Redesigning a minibinder against a putative Pol III-like exoribonuclease

Our target was a putative Pol III-like exoribonuclease from Dolichocephalovirinae.

Target sequence: MAILFFDTETTGLWDKNLPCGHEDQPRIVQLAAMQVDPATRRVLQSINLIVYRKEEIPEASVKVHGTSTEVSQKFGVFEDPALDIFCDMLLGSDLVVAHNIEFDINVINNAARLISGNPVLNVFAEKKTFCTMLAATPVCKFPSKWKRSGEFAWPKLEQAIPHLLGREPTDAHQAIGDVIDCRDLFFHLFDLKQAATSPAPE

Starting binder, 84 residues: MSGAAFSEDAFEAFLDDNDRLNLAQAIASMSDEEFDAYSKEARELPPDDPEYQVYRRALVFLALEEELEDELDGDDDGRRRRRR

Here is the predicted structure of the unmutated complex.
């Protein structure tokens, strides 16, 4: 069994008014993934890539993740081979995990659809997925501004790590740092669940 | 920290506990047009129908998603043009 943790940094936010496969959706600027054996927690394989963008990367996005248009154009790998490697790692994995995974699934599928020309392509078809954001919500218990009783806000990864793990984030808003933190959060949540369901050993 | 050995059964149970949450988020992640069509049917379901409970969870997720997006957009205020 292998788990694929992944994260993207992009040119912007998802637009629900546009289809997946639309060139105006956010585009990949960084792609990181880490394939892990859940029994040993060893890293089997990893990537940490800056992705080439021909277009200017919006300055608001650069402020978040630090990869400028210049850096992307000078050092970025092309998107097609980056996705080829990612998809090979995905094929070798039984579970896919990210923090707010629906966003990253959409971003990857959008890029794959633009490259292939197949408007219904889903590279995650038949893969089991897990979102650390949703799983961490009832554990973090962050107050929500929404007034409905009993609901907790969705935690940002950079908030969940110090709150639950007692350490600072690993290079927040860098794709590889967020993958490391997502992995650690995932196993922390599993460890908490396993301890809660085991006989009390004292 | 736990000293428990890895259990495949405990691991699969941990994964399965999140299936309803994953479904609700997928529904909340639909386009606005798709969600409007879905909600027209779902809001008429009986309150004890499991699909109605998923629908209500999706409504909560839409509100939480807007709250998260507002925080991200506010942090980059003036540099990002539109969130969804």
């Amino acid at each position: 069994m292998a788990i694929l943790f992944f994260d993207t940094e992009t040119t912007g936010l998802w637009d629900k008014n546009l289809p997946c496969g639309h060139e105006d959706q956010p585009r990949i600027v960084q792609l990181a993934a880490m394939q892990v054996d859940p029994a040993t927690r060893r890293v089997l394989q990893s990537i940490n890539l800056i992705v080439y963008r021909k277009e200017e990367i919006p300055e608001a996005s650069v402020k978040v993740h630090g990869t400028s248009t210049e850096v992307s154009q000078k050092f970025g790998v092309f998107e097609d081979p980056a996705l080829d490697i990612f998809c090979d790692m995905l094929l070798g994995s039984d579970l896919v995990v990210a923090h707010n995974i629906e966003f990253d699934i959409n971003v990857i599928n959008n890029a794959a659809r633009l490259i292939s020309g197949n408007p219904v392509l889903n590279v995650f078809a038949e893969k089991k997925t897990f979102c650390t954001m949703l799983a961490a919500t009832p554990v973090c218990k962050f107050p929500s501004k929404w007034k409905r009783s009993g609901e907790f806000a969705w935690p940002k990864l950079e908030q969940a790590i110090p709150h639950l793990l007692g350490r600072e984030p690993t290079d927040a808003h860098q794709a590889i740092g967020d993958v490391i933190d997502c992995r650690d959060l995932f196993f922390h949540l599993f460890d908490l669940k396993q301890a809660a369901t085991s006989p009390a050993p004292e | 920290m736990s000293g428990a050995a890895f259990s495949e059964d405990a691991f699969e149970a941990f994964l399965d506990d999140n299936d309803r949450l994953n479904l609700a988020q997928a529904i909340a992640s639909m386009s606005d047009e798709e969600f409007d069509a879905y909600s027209k049917e779902a809001r008429e379901l009986p309150p004890d129908d499991p699909e109605y409970q998923v629908y209500r969870r999706a409504l909560v997720f839409l509100a939480l998603e807007e709250e998260l997006e507002d925080e991200l957009d506010g942090d980059d205020d003036g540099r990002r043009r539109r969130r969804r």

The structures and binding outcomes that follow were all predicted by computer, not measured.

1. The first mutant carried two binder replacements, L15→I and L64→N, and one would have expected it to bind more weakly than the start, which remained the running best. In helix 1, I15 kept the target's L95 and K128 but lost F130 and F186. In helix 3, N64 stayed against target W154 and added a hydrogen bond to the F152 backbone. The binder also shifted, and neither replacement could be blamed alone.

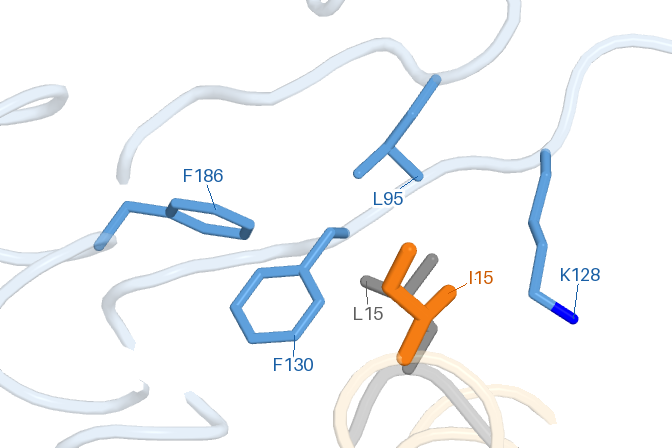
Binder L15→I, with the old side chain gray, the new one orange, and target L95, K128, F130 and F186 blue. Throughout, dashed lines are the polar contacts of just the one model drawn; the text counts only contacts that most of the models share.

2. A10→G with D32→S was likely a setback. In helix 1, A10 had rested on target Q194, which glycine only grazed, while position 32 in helix 2 lost its faint contact with target K16 and N17. Glycine may have cost both packing and helix stability.

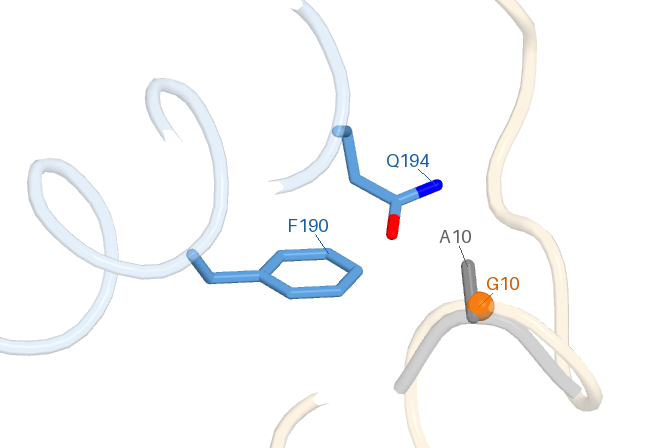
Binder A10→G beside target F190 and Q194.

3. Prediction placed G3→A, Q25→N, A26→S and L64→N together above the running best, and all four were carried forward. In helix 1, the shorter N25 kept target L134 but gave up E102 and a hydrogen bond to N100. Binder A3 and S26 had no lasting contacts, and N64 again bonded to the target's F152 backbone. As the binder moved, its S7 and N18 gained hydrogen bonds to target Q194 and T129, so the benefit may have come from the new seating as a whole.

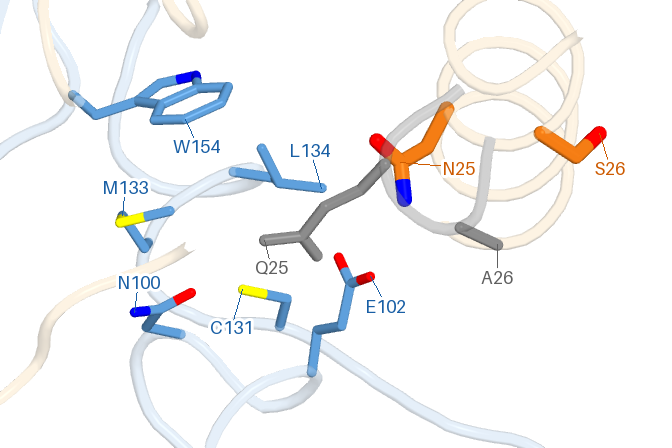
Binder Q25→N and A26→S with target N100, E102, C131, M133, L134 and W154.

4. The A10→V, R81→Y mutant was expected to bind more weakly than the running best. Valine added target K193 and T197 to its neighbors, and Y81, in the binder's tail, brushed target L13. But the binder shifted, and its N18 and N64 lost their hydrogen bonds to the target backbone, perhaps too high a price for extra packing.

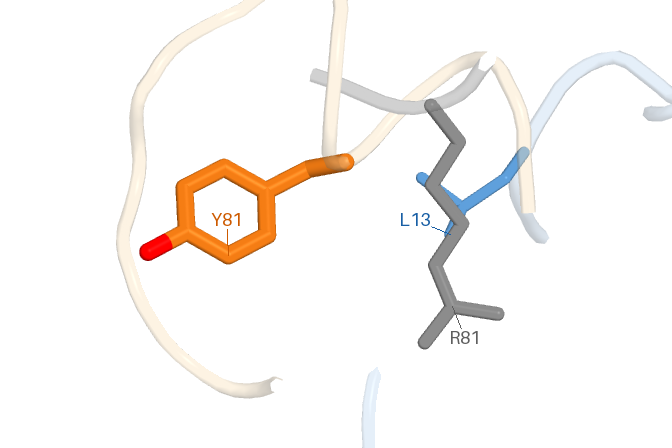
Binder R81→Y near target L13, with the old binder laid onto the new pose.

5. A13→G, D17→L, D76→N and D77→G were likely a large setback. The mutant could not be placed reliably, so we had only the old contacts to go on: D17 in helix 1 had formed a salt bridge with target K193, and D77 in the tail had lain against target V64. A glycine within helix 1 may have loosened it, but the cause stayed unresolved.

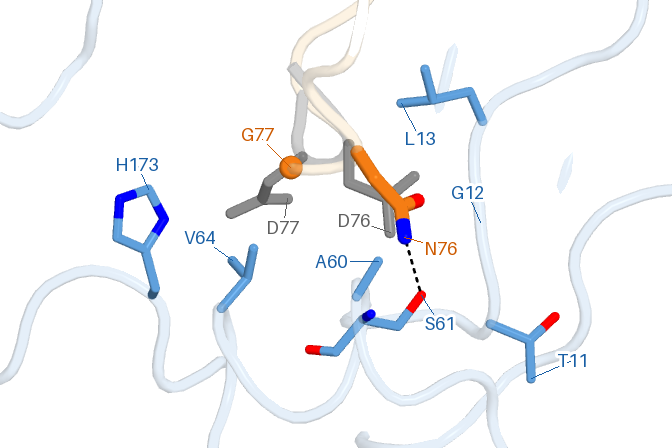
Binder D76→N and D77→G with target T11, G12, L13, A60, S61, V64 and H173.

6. Modelling put F14→N, D77→A, R79→G and R81→E far below the running best, again without a trustworthy arrangement. From helix 1, F14 had covered the target's F130, F186, L189, F190 and K193. A small amide plausibly left that largely hydrophobic patch poorly covered, although the three tail replacements could have contributed.

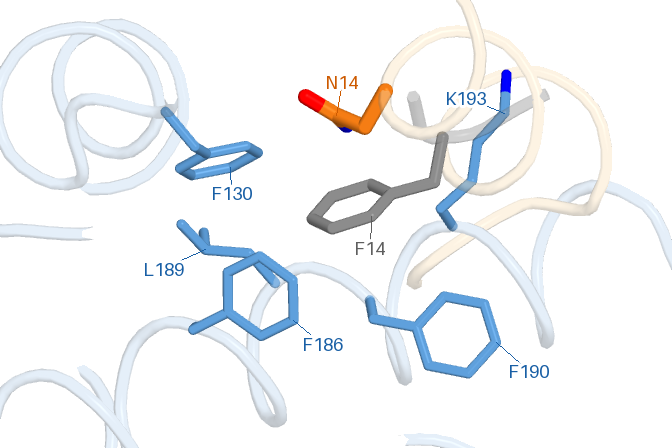
Binder F14→N, laid onto the earlier design's pose, with target F130, F186, L189, F190 and K193.

7. With A63→D and E65→Q, both in helix 3, one would have expected tighter binding, and this mutant became the running best. A63 had hardly reached target R148, whereas aspartate formed a salt bridge with it, despite the like charge of target E151 nearby. Q65 leaned on target W154 as glutamate had. The new charge pair seemed the likelier explanation, though it was not tested alone.

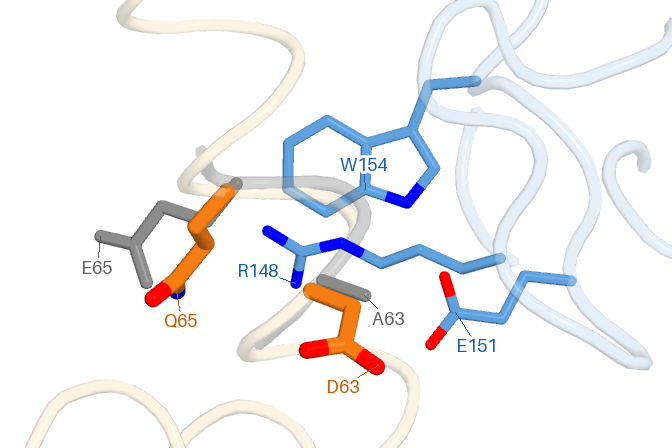
Binder A63→D and E65→Q with target R148, E151 and W154.

8. D19→N with E34→A was likely a wash, and the running best stood. Neutralizing D19 in helix 1 removed its salt bridge to target K128, but the binder shifted and its E12 took up that partner, which may have compensated. Position 34, in helix 2, had no steady partner either way.

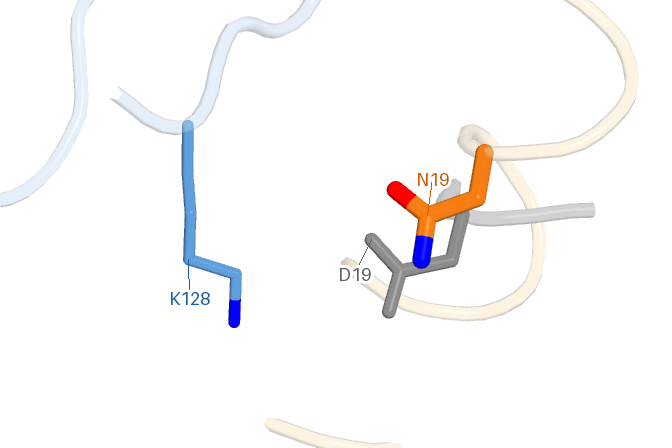
Binder D19→N beside target K128.

9. F14→M and M30→L were computed to lie above the running best, and both were kept. Methionine, flexible and still hydrophobic, met the same target residues as F14, while L30, in a loop, just grazed target K16. The binder resettled, bringing its F11 onto target L95 and its L15 onto target F130. Helix 1 may have fitted better overall, even though some other contacts were lost.

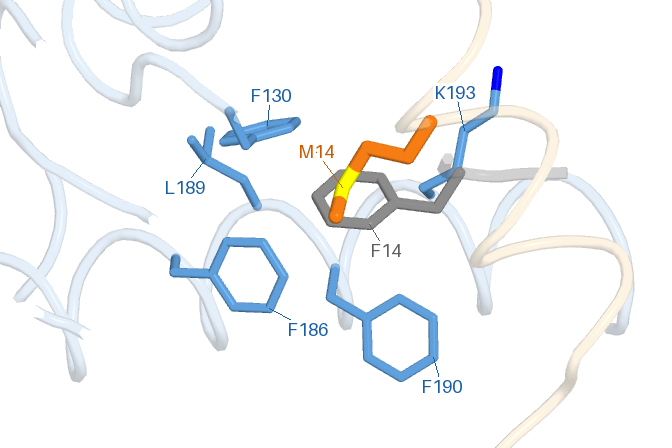
Binder F14→M among target F130, F186, L189, F190 and K193.

10. The D17→R, D70→E mutant was expected to bind about as tightly as the running best, and was not kept. E70 in helix 3 preserved a salt bridge to target K145. R17 lost the bridge to target K193, suggesting that this pair was dispensable.

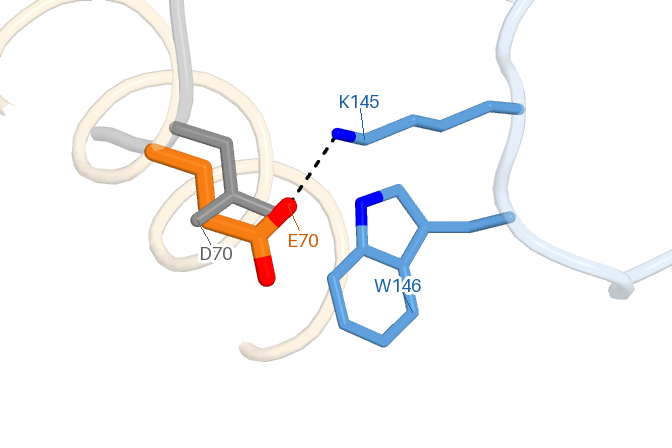
Binder D70→E with target K145 and W146.

11. M14→E with Q53→L was likely a major setback. Glutamate formed a salt bridge with target K193 and stayed on F130, but let go of F186, L189 and F190. Binder S7 also lost target Q194, while position 53 in helix 3 remained out of steady contact. In this setting, the charge pair apparently did not make up for the lost hydrophobic packing.

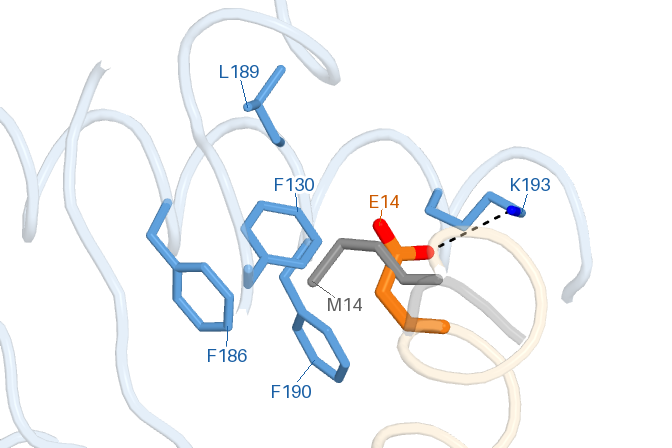
Binder M14→E among target F130, F186, L189, F190 and K193.

12. Prediction placed S29→L, L59→A, F61→Y and L68→V below the running best. L29 in helix 1 still met target E102. In helix 3, Y61 retained target L134 and W154, A59 skimmed target R148, and V68 lost a faint contact with target K156. These small local differences did not explain the result, though the binder also moved and its F11 and L15 lost their recently gained packing.

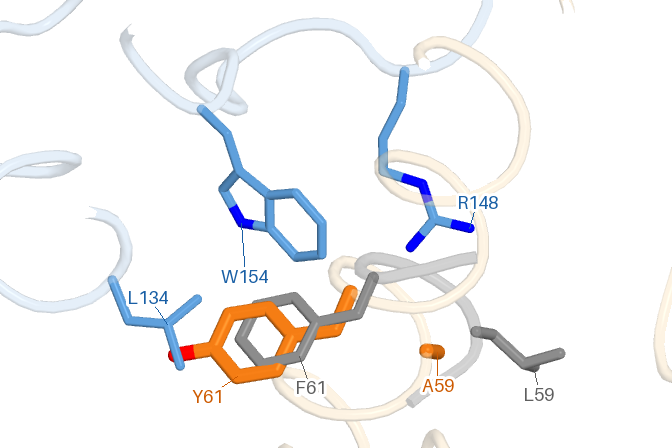
Binder F61→Y and L59→A with target L134, R148 and W154.

13. One would have expected S7→T, M14→E, D17→E and L68→M together to tighten binding, and they became the running best. E14 again paired with target K193, which E17 released, and T7 lost its hold on target Q194. This time, binder F11 covered target F130, F186, L189, F190 and K193, the very set M14 had held, and binder F6 gained target I3 and F186. The longer M68 also settled onto target W154. Glutamate at 14 was perhaps tolerable because aromatic neighbors took over its hydrophobic role, but no single replacement could claim the gain.

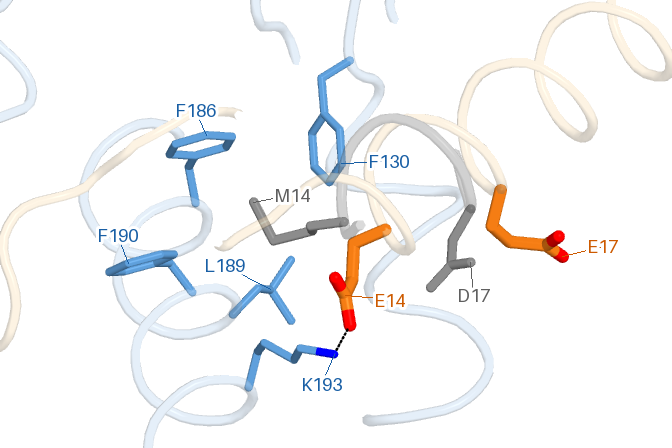
Binder M14→E and D17→E with target F130, F186, L189, F190 and K193.

14. F11→M, N18→Y, L59→D and N64→V were likely a severe setback, and no dependable placement emerged. Binder L59 had been free of steady contact, but F11 had covered the hydrophobic patch, and N18 and N64 had hydrogen-bonded to the target backbone at C131 and F152. Losing the ring at 11 or either compact amide could have been responsible.

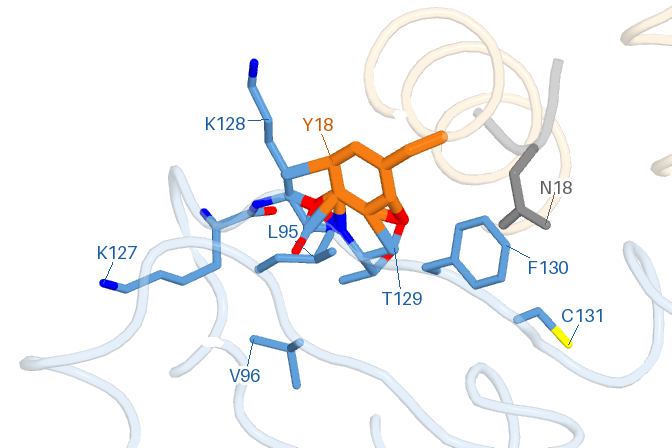
Binder N18→Y with target L95, V96, K127, K128, T129, F130 and C131.

15. Modelling put E8→N, A10→V, L21→A and N22→Y, all in helix 1, far below the running best. Position 8 moved from target M1 to F130 and C131, V10 left target F190, A21 kept target L134, and Y22 reached target E102. This suggested a displaced helix, and binder F11 did lose its grip on target F186 and L189.

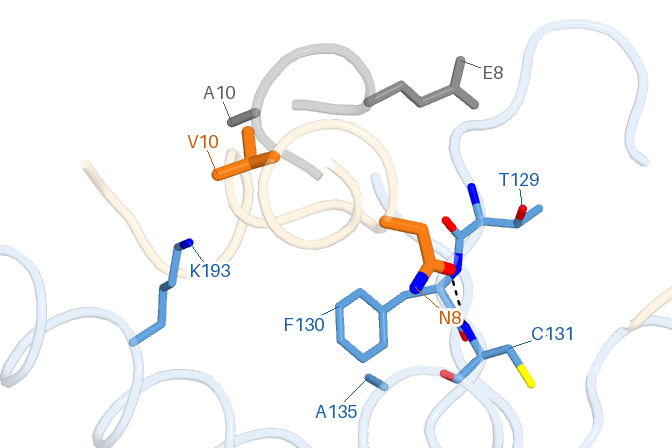
Binder E8→N and A10→V with target T129, F130, C131, A135 and K193, the old binder laid onto the new pose.

16. The T7→A, E8→R, L15→R, E67→M mutant was expected to bind far more weakly than the running best. A7 met target P38, R8 left target M1, and R15 traded the target's hydrophobic L95 and F130 for the like-charged K128. In helix 3, M67 still lay along the target loop but no longer hydrogen-bonded to S144 or the K145 backbone. Both helices had plausibly lost chemistry that suited their surroundings.

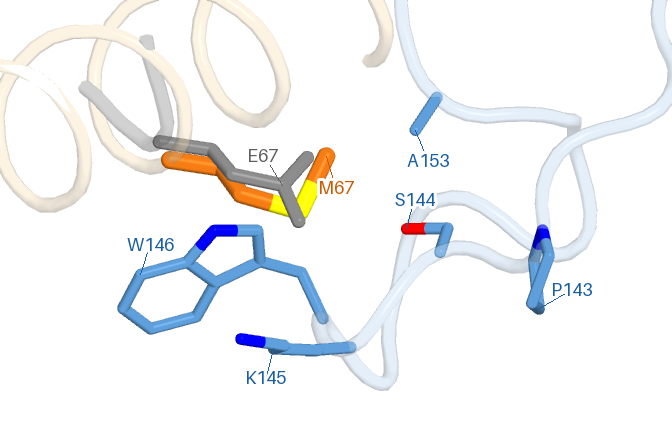
Binder E67→M with target P143, S144, K145, W146 and A153.

The overall best was mutant 13, which built on mutants 3, 7 and 9. It was predicted to be far better than the start, with a confidently modelled interface.

Final binder: MSAAAFTEDAFEAELDENDRLNLANSIASLSDEEFDAYSKEARELPPDDPEYQVYRRALVFLDNQEEMEDELDGDDDGRRRRRR

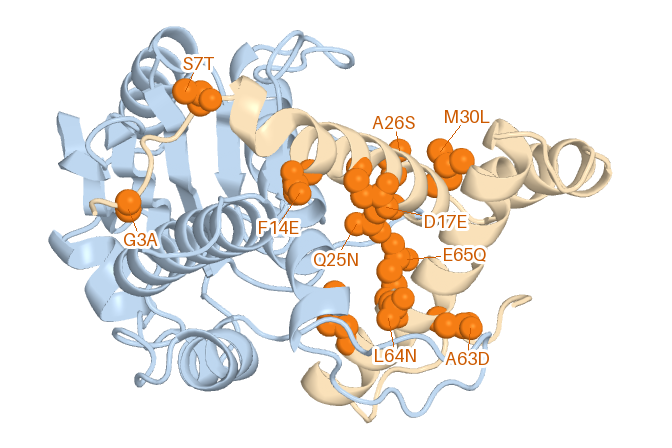
The whole final complex, with the target pale blue, the binder pale orange, and side chains that differ from the start as orange spheres.

So what did this target want? Around helix 1, the predictions favored hydrophobic cover for target F130, F186, L189 and F190, finally supplied by the binder's aromatic F6 and F11, with L15 alongside. Binder position 14 could be hydrophobic, or a glutamate paired with target K193 when its neighbors covered the patch. The favored designs also kept a small alanine at 10 and an asparagine at 18, within reach of the target backbone.

Along helix 3, they favored packing around target W154 by binder F61, N64, Q65 and M68, with hydrogen bonds from N64 to target F152 and from E67 to target S144 and K145. Complementary charges completed that face, with binder R57, D63 and E71 opposite target E151, R148 and K156, respectively.

The predictions went against mutants that put glycine in helix 1, valine at 10 or arginine at 15, uncovered the hydrophobic patch, or made 64 or 67 nonpolar at the cost of hydrogen bonds. Every mutant combined several replacements, so each of these preferences remained an inference.